Side-chain requirements for a minibinder against a radical SAM domain protein

A site assembled from a strand, short helices and loops poses a mixed chemical problem. Exposed backbone needs hydrogen-bond partners, nonpolar side chains need a complementary surface, and polar groups must be compensated for any water they lose. The target here, a radical SAM core domain-containing protein from a Patescibacteria bacterium, presents such a site to a 72-residue minibinder. All structures and outcomes below are predicted rather than measured, and real binding may differ.

Target sequence: MKGETINVKNHANAIRILKKQGIEPSASFIIGSPTETRADILRTLKFIKKSQLRGFDIYVLTPLPGTPVWEYAKSRGLVSDQMDWSRLDVDFYQNHDRAVILSEELNRGDIYKLFLKFKREQKRRLAMYFIKNPLKISKYLIGVMERLMSN

Starting binder sequence: MKIKIDGDNVIVTDDDGRVHIFNLSGPLAAVIARIDDKFVFLYKDKDGRVRVKVAPPEDLYKALREIAEENR

The two are predicted to dock like this:
């Protein structure tokens, strides 16, 4: 579906406008839409790899109760009004084996393998950023330590 | 955090000044993000309008229930 390609282009335009204003945004990408194919997802990854983005986030589309995407999921038998909402957990890395997947082409395992490709690229870009900007690494490490100590 | 909706784009500026851009094109767009240790729900409502709801982490299921009830 061309909608997924247009989504990537719309992100590129917004990113370019903000960068011209001196702002370095984090672009957030969503995969797993019903009609999105493996090729569409890989095209998004290719766009990211060729981009000048410092960083990005990746999400898997998840149905929210009471929204049109929930009614679509119900019509496909993927959710019910009696289901356990813990399957709608936000952390797909931790919830990949039970998450509701809306893709018509790809199963949960397929989506997870593709998601991991994005996570690997995300980590690579973060590492490259700190190699080029070593003074920024101390702020990052302080933030990691704070999250670990708050447990 | 600060949130601006511009068409299908949602621009979230977190407390550290980082800018996050979401594009919610398509009628079935829905995502839950974690920014500033809060959940940010971004979705299309039944009228095709982009909606954003923010909740602290302890209120995840309360927020989901509120979204469900508001669109009933």
């Amino acid at each position: 579906m061309k909608g997924e390609t247009i989504n990537v282009k719309n992100h590129a335009n917004a990113i370019r406008i903000l960068k011209k204003q001196g702002i370095e945004p984090s672009a957030s990408f969503i995969i797993g839409s019903p009609t999105e194919t493996r090729a569409d997802i890989l095209r998004t990854l290719k766009f990211i790899k060729k981009s000048q983005l410092r960083g990005f986030d990746i999400y898997v589309l998840t149905p929210l109760p009471g929204t049109p995407v929930w009614e679509y999921a119900k019509s496909r038998g993927l959710v019910s009004d009696q289901m356990d909402w813990s399957r709608l957990d936000v952390d797909f890395y931790q919830n990949h084996d039970r998450a509701v997947i809306l893709s018509e082409e790809l199963n949960r395992g397929d989506i997870y393998k593709l998601f991991l490709k994005f996570k690997r690229e995300q980590k690579r870009r973060l590492a490259m950023y700190f190699i080029k900007n070593p003074l920024k690494i101390s702020k990052y490490l302080i933030g990691v330590m704070e999250r670990l100590m708050s447990n | 955090m600060k949130i601006k909706i511009d068409g299908d784009n949602v621009i979230v500026t977190d407390d550290d000044g980082r800018v996050h851009i979401f594009n919610l094109s398509g009628p079935l767009a829905a995502v839950i993000a974690r920014i500033d240790d809060k959940f940010v729900f971004l979705y299309k409502d039944k009228d095709g309008r982009v909606r954003v709801k923010v909740a602290p982490p302890e209120d995840l299921y309360k927020a989901l229930r509120e979204i469900a009830e508001e669109n009933r």

In the starting model, V19 and I21 of the binder's third strand pair with the target backbone at S26 and S28. The fourth and fifth strands cover target Y59 and L64, while the binder's helix lies against target P65 and W85. Each design is made from, and compared with, the best so far, termed the incumbent.

Carrying L28V, the binder is predicted to interact far more weakly than the incumbent. The leucine, in a binder loop, lies against target P34, P68, V69 and Y72, whereas valine retains only P34 and V69. The shorter side chain apparently cannot span this patch, and a new contact between binder R18 and target S26 does not compensate.

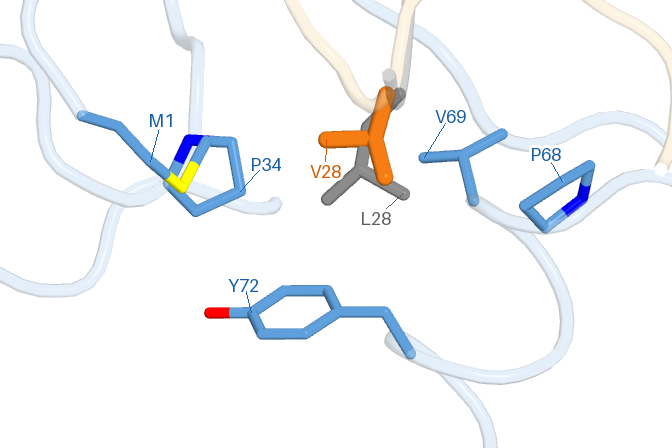
L28V, with the old side chain in gray, the new in orange, and target residues including P34, P68, V69 and Y72 in blue. Only one of the repeated predictions is pictured each time, with dashes for its possible hydrogen bonds; the text follows the consensus of the predictions, so the two can differ.

Should F22D be adopted, the target is expected to be held much more weakly. F22, on the third strand, rests on target S28 and Y59, and with aspartate the binder can no longer be placed reliably. Exchanging an aromatic face for a charge probably removes packing and adds a desolvation cost.

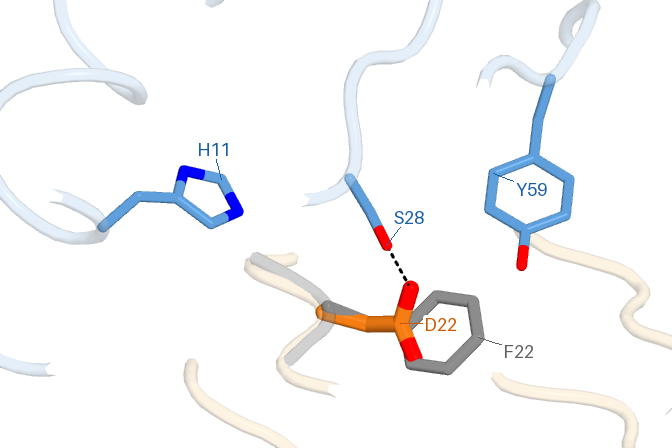
F22D beside target H11, S28 and Y59.

The predicted consequence of A68S is preserved binding. Both side chains meet target P65 from the binder's helix, so the hydroxyl seems to add little, and alanine stays.

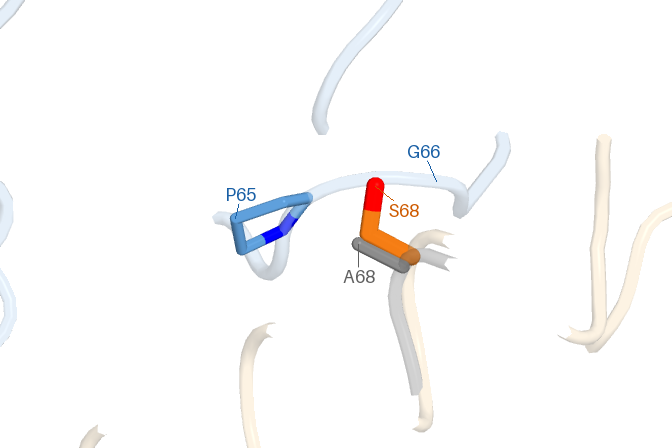
A68S beside target P65 and G66.

With P27M and L28V, the modelled interaction is far weaker than the incumbent's. In this binder loop, P27 only grazes target P68 while L28 covers the surrounding patch, and the mutant has no dependable bound arrangement. Because L28V is already damaging alone, the effect of losing the proline is unknown.

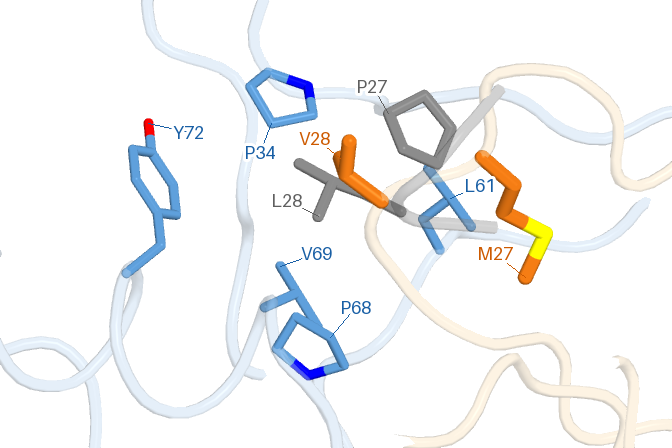
P27M and L28V with target P34, L61, P68, V69 and Y72.

If F22Y is adopted, a much weaker hold is predicted. The ring's contacts with target S28 and Y59 give way to an uncertain placement of the whole binder, although only a hydroxyl is added. Together with F22D, this suggests a position intolerant of polar groups, though crowding could also explain the tyrosine result.

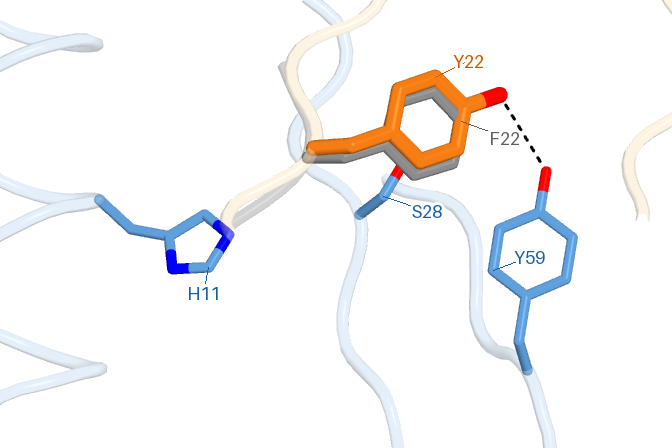
F22Y beside target H11, S28 and Y59.

The computed consequence of I32V is essentially unchanged binding. Isoleucine on the fourth strand touches target T62, L64 and V90, and valine only V90. The lost contacts appear dispensable, but the mutation offers no gain and is not kept.

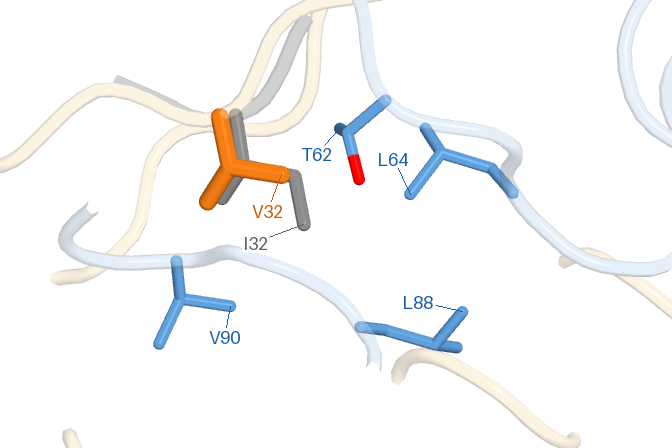
I32V among target T62, L64, L88 and V90.

Carrying Y61F and A68G, the binder matches the incumbent in predicted binding. On the helix, F61 keeps target W85 but loses S86, and G68 merely skims target P65 and G66, while binder L64 gains target L88. These changes may be minor or may cancel, and the incumbent stands.

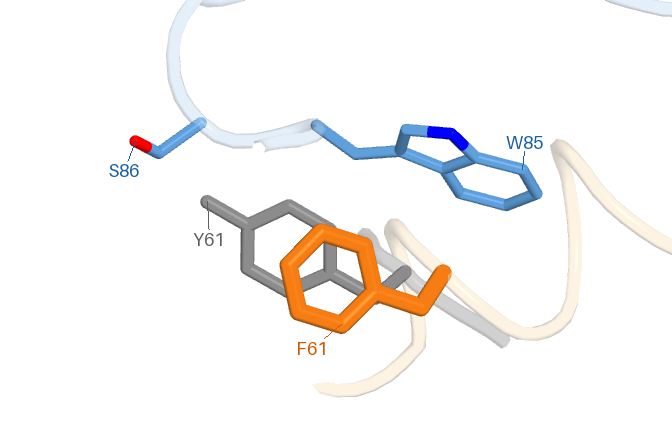
Y61F beside target W85 and S86.

Should A30Y and L64F be adopted, the expected hold is far weaker. Binder A30, on the fourth strand, sits against target L64, and the binder's own L64, on the helix, against target W85. With both enlarged, no trustworthy complex emerges. Overcrowding is plausible, but cannot be assigned to either mutation.

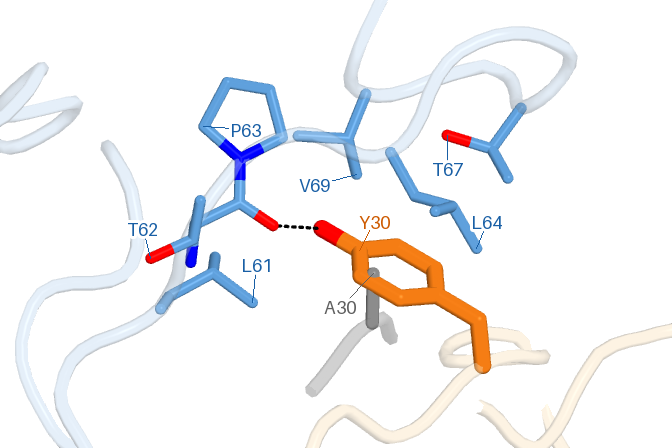
A30Y with target residues including T62, P63, L64 and T67.

The predicted result of R65M is weakened binding. Arginine and methionine both lean on target W85 from the helix, so the contacts do not explain the loss.

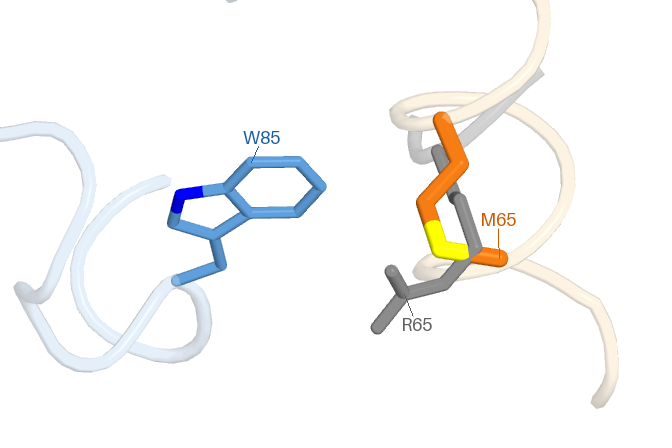
R65M beside target W85.

Bearing K46F, the binder forms a stronger predicted interaction than the incumbent. The loop lysine scarcely reaches target P68, whereas phenylalanine lies along G66, T67, P68 and E71. Its ring probably buries loop surface that a flexible, charged side chain leaves exposed. This design becomes the incumbent.

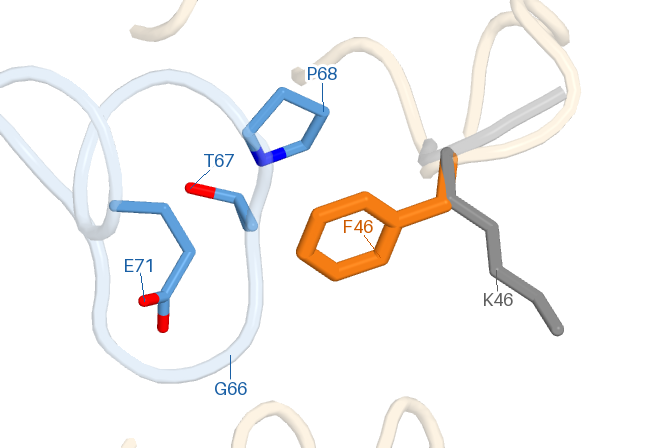
K46F with target G66, T67, P68 and E71.

If N23V is adopted, the target is expected to be held more tightly. In the incumbent, this third-strand asparagine only brushes target N7, N10, H11 and I30. Valine settles against N10 and H11 on the target helix, and binder I21 gains target A27. A nonpolar residue with high strand propensity may seat this segment better, and the mutation is carried forward alongside K46F.

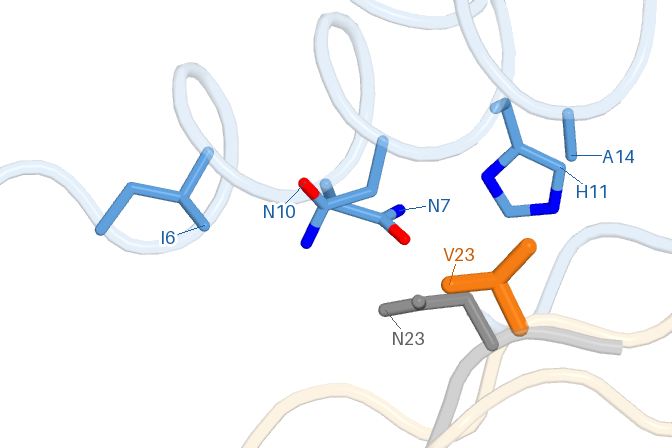
N23V with target I6, N7, N10, H11 and A14.

The modelled consequence of L28M is preserved binding. Methionine loses target P68 but keeps P34, V69 and Y72, while binder R18 meets target S26 and binder S25 hydrogen-bonds to target N7. Comparison with valine suggests that reaching Y72 matters more than reaching P68. The incumbent is unchanged.

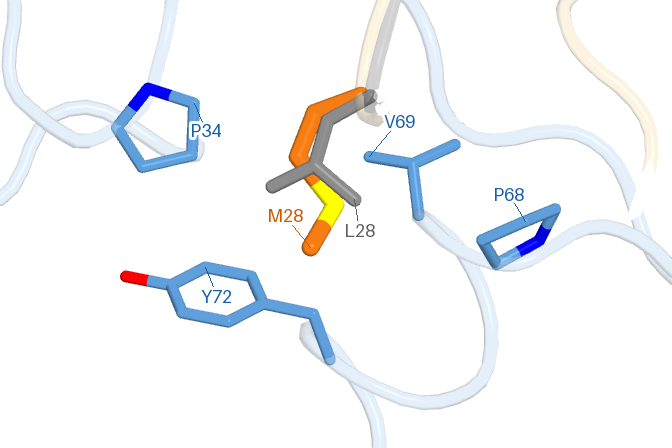
L28M with target P34, P68, V69 and Y72.

Carrying L28Y and F39K, the binder is predicted to bind more strongly than the incumbent. Tyrosine keeps the leucine's partners, target P34, P68, V69 and Y72. On the fifth strand, lysine trades the phenylalanine's contact with target V90 for a salt bridge with target D89. Binder I32 also shifts from V90 to D89, binder L60 gains D89, and binder Y61 loses target S86. Charge pairing is an attractive explanation, but neither mutation is tested alone. Both enter the incumbent.

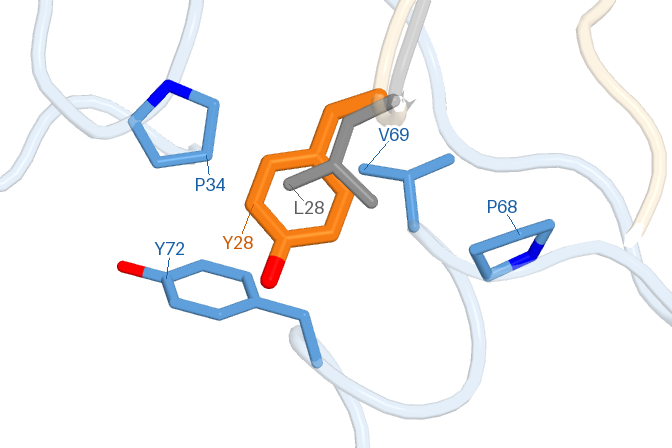
L28Y with target P34, P68, V69 and Y72.

Should A30S and L64Y be adopted, a weaker hold is predicted. Serine keeps the backbone pairing with target T62 and adds a hydrogen bond to that backbone, but loses the alanine's contact with target L64. Tyrosine extends beyond target W85 to L64 and L88. Burying a hydroxyl or crowding the helix may cost more than the added contacts return, and the pair is discarded.

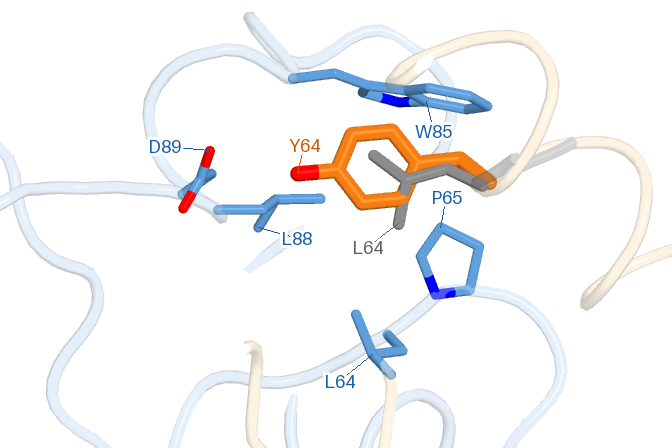
Binder mutation L64Y with target L64, P65, W85, L88 and D89.

The expected consequence of L42F is unchanged binding. Either residue at this fifth-strand position makes only glancing contact with target L64, which probably explains the indifference. Leucine remains.

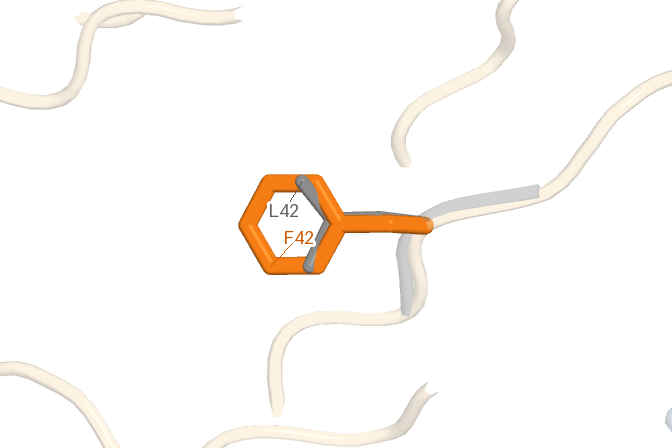
L42F, with no target residue near enough to be drawn.

With D8S and D45Q, the computed interaction is on a par with the incumbent's. Binder loop position 8 has no persistent target contact in either form. On the fifth strand, D45 hardly meets target P68, whereas glutamine hydrogen-bonds to the backbone of G66 and rests on T67. Binder A68 also gains a backbone hydrogen bond with target P65. The new bonds may simply replace bonds to water, and neither mutation is retained.

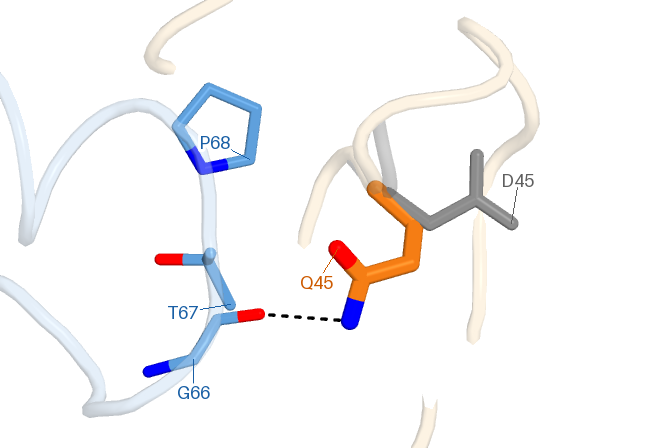
D45Q beside target G66, T67 and P68.

If V23S and Y28N are adopted, the target is predicted to be held more weakly. Serine keeps target H11 and hydrogen-bonds to N7 but gives up N10, while asparagine loses target P68 and Y72. Binder I21 loses target A27, although it and binder S25 gain hydrogen bonds to target H11 and G3, respectively. Polar bonds seem not to repay the lost packing, though the two mutations cannot be separated.

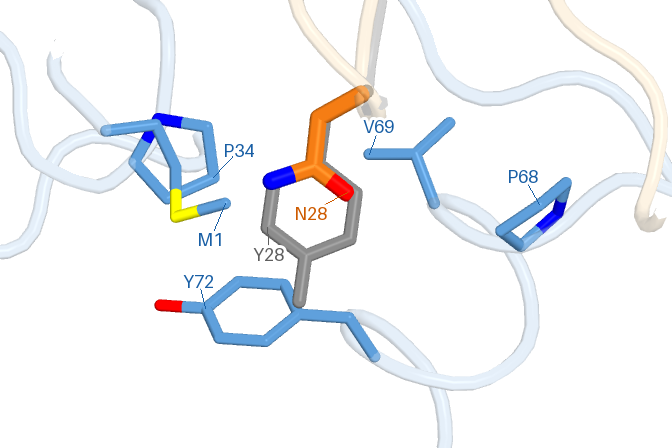
Y28N with target residues including P34, P68, V69 and Y72.

The predicted consequence of L64V with A68L is weakened binding. On the binder's helix, valine keeps target W85 and adds P65, while leucine keeps target P65 and adds G66. The contacts alone do not account for the decline, although the low helix propensity of valine or the bulk of leucine might.

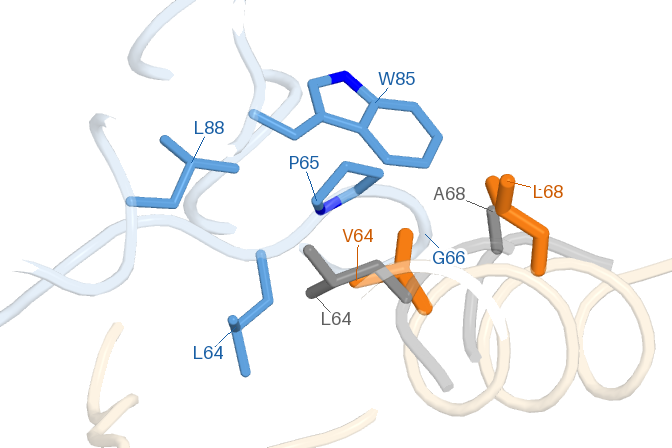
Binder mutations L64V and A68L with target L64, P65, G66, W85 and L88.

Carrying V23W, the binder forms a modelled interaction that matches the incumbent's. Tryptophan keeps target N10 and H11 and extends to N7. The position seems to accommodate bulk without rewarding it, so valine stays.

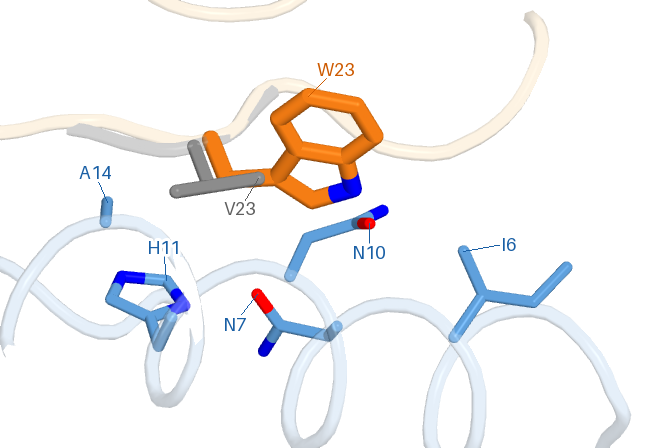
V23W with target I6, N7, N10, H11 and A14.

The best design overall combines N23V, L28Y, F39K and K46F. Its interface is confidently modelled, and its predicted binding is far stronger than that of the starting binder.

Final binder sequence: MKIKIDGDNVIVTDDDGRVHIFVLSGPYAAVIARIDDKKVFLYKDFDGRVRVKVAPPEDLYKALREIAEENR

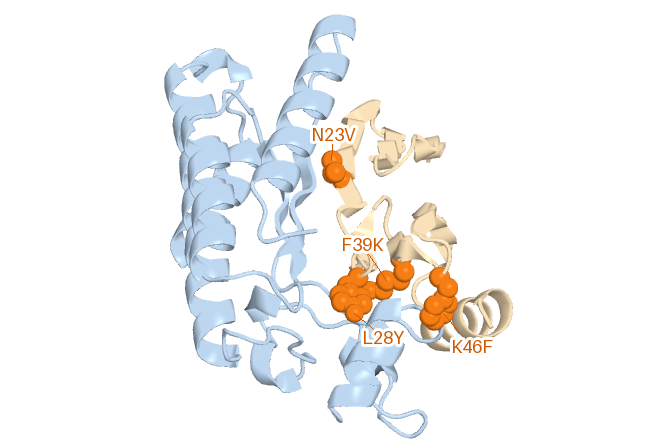
The final complex, with the target in pale blue, the binder in pale orange, and side chains that differ from the start as orange spheres.

The predictions favor a binder that pairs its backbone with target S26, S28 and T62, through positions 19, 21 and 30, and surrounds those bonds with well-fitted, largely nonpolar side chains. They favor phenylalanine at binder position 22 against target Y59, a hydrophobic residue at 23 against target N10 and H11, and a residue at 28 long enough to reach target Y72, such as leucine, methionine or tyrosine. Phenylalanine at 46 suits the target loop around P68, and lysine at 39 suits target D89, at least when accompanied by tyrosine at 28. Binder A30, F41 and Y43 cover target L64, while binder Y61 and L64 cover target W85.

On the binder, the predictions disfavor aspartate or tyrosine at 22, valine at 28 and methionine at 65. Paired mutations also caution against small polar residues at 23 and 28, and against replacing L64 while enlarging A30 or A68. Additional contacts or hydrogen bonds do not by themselves improve predicted binding to this target.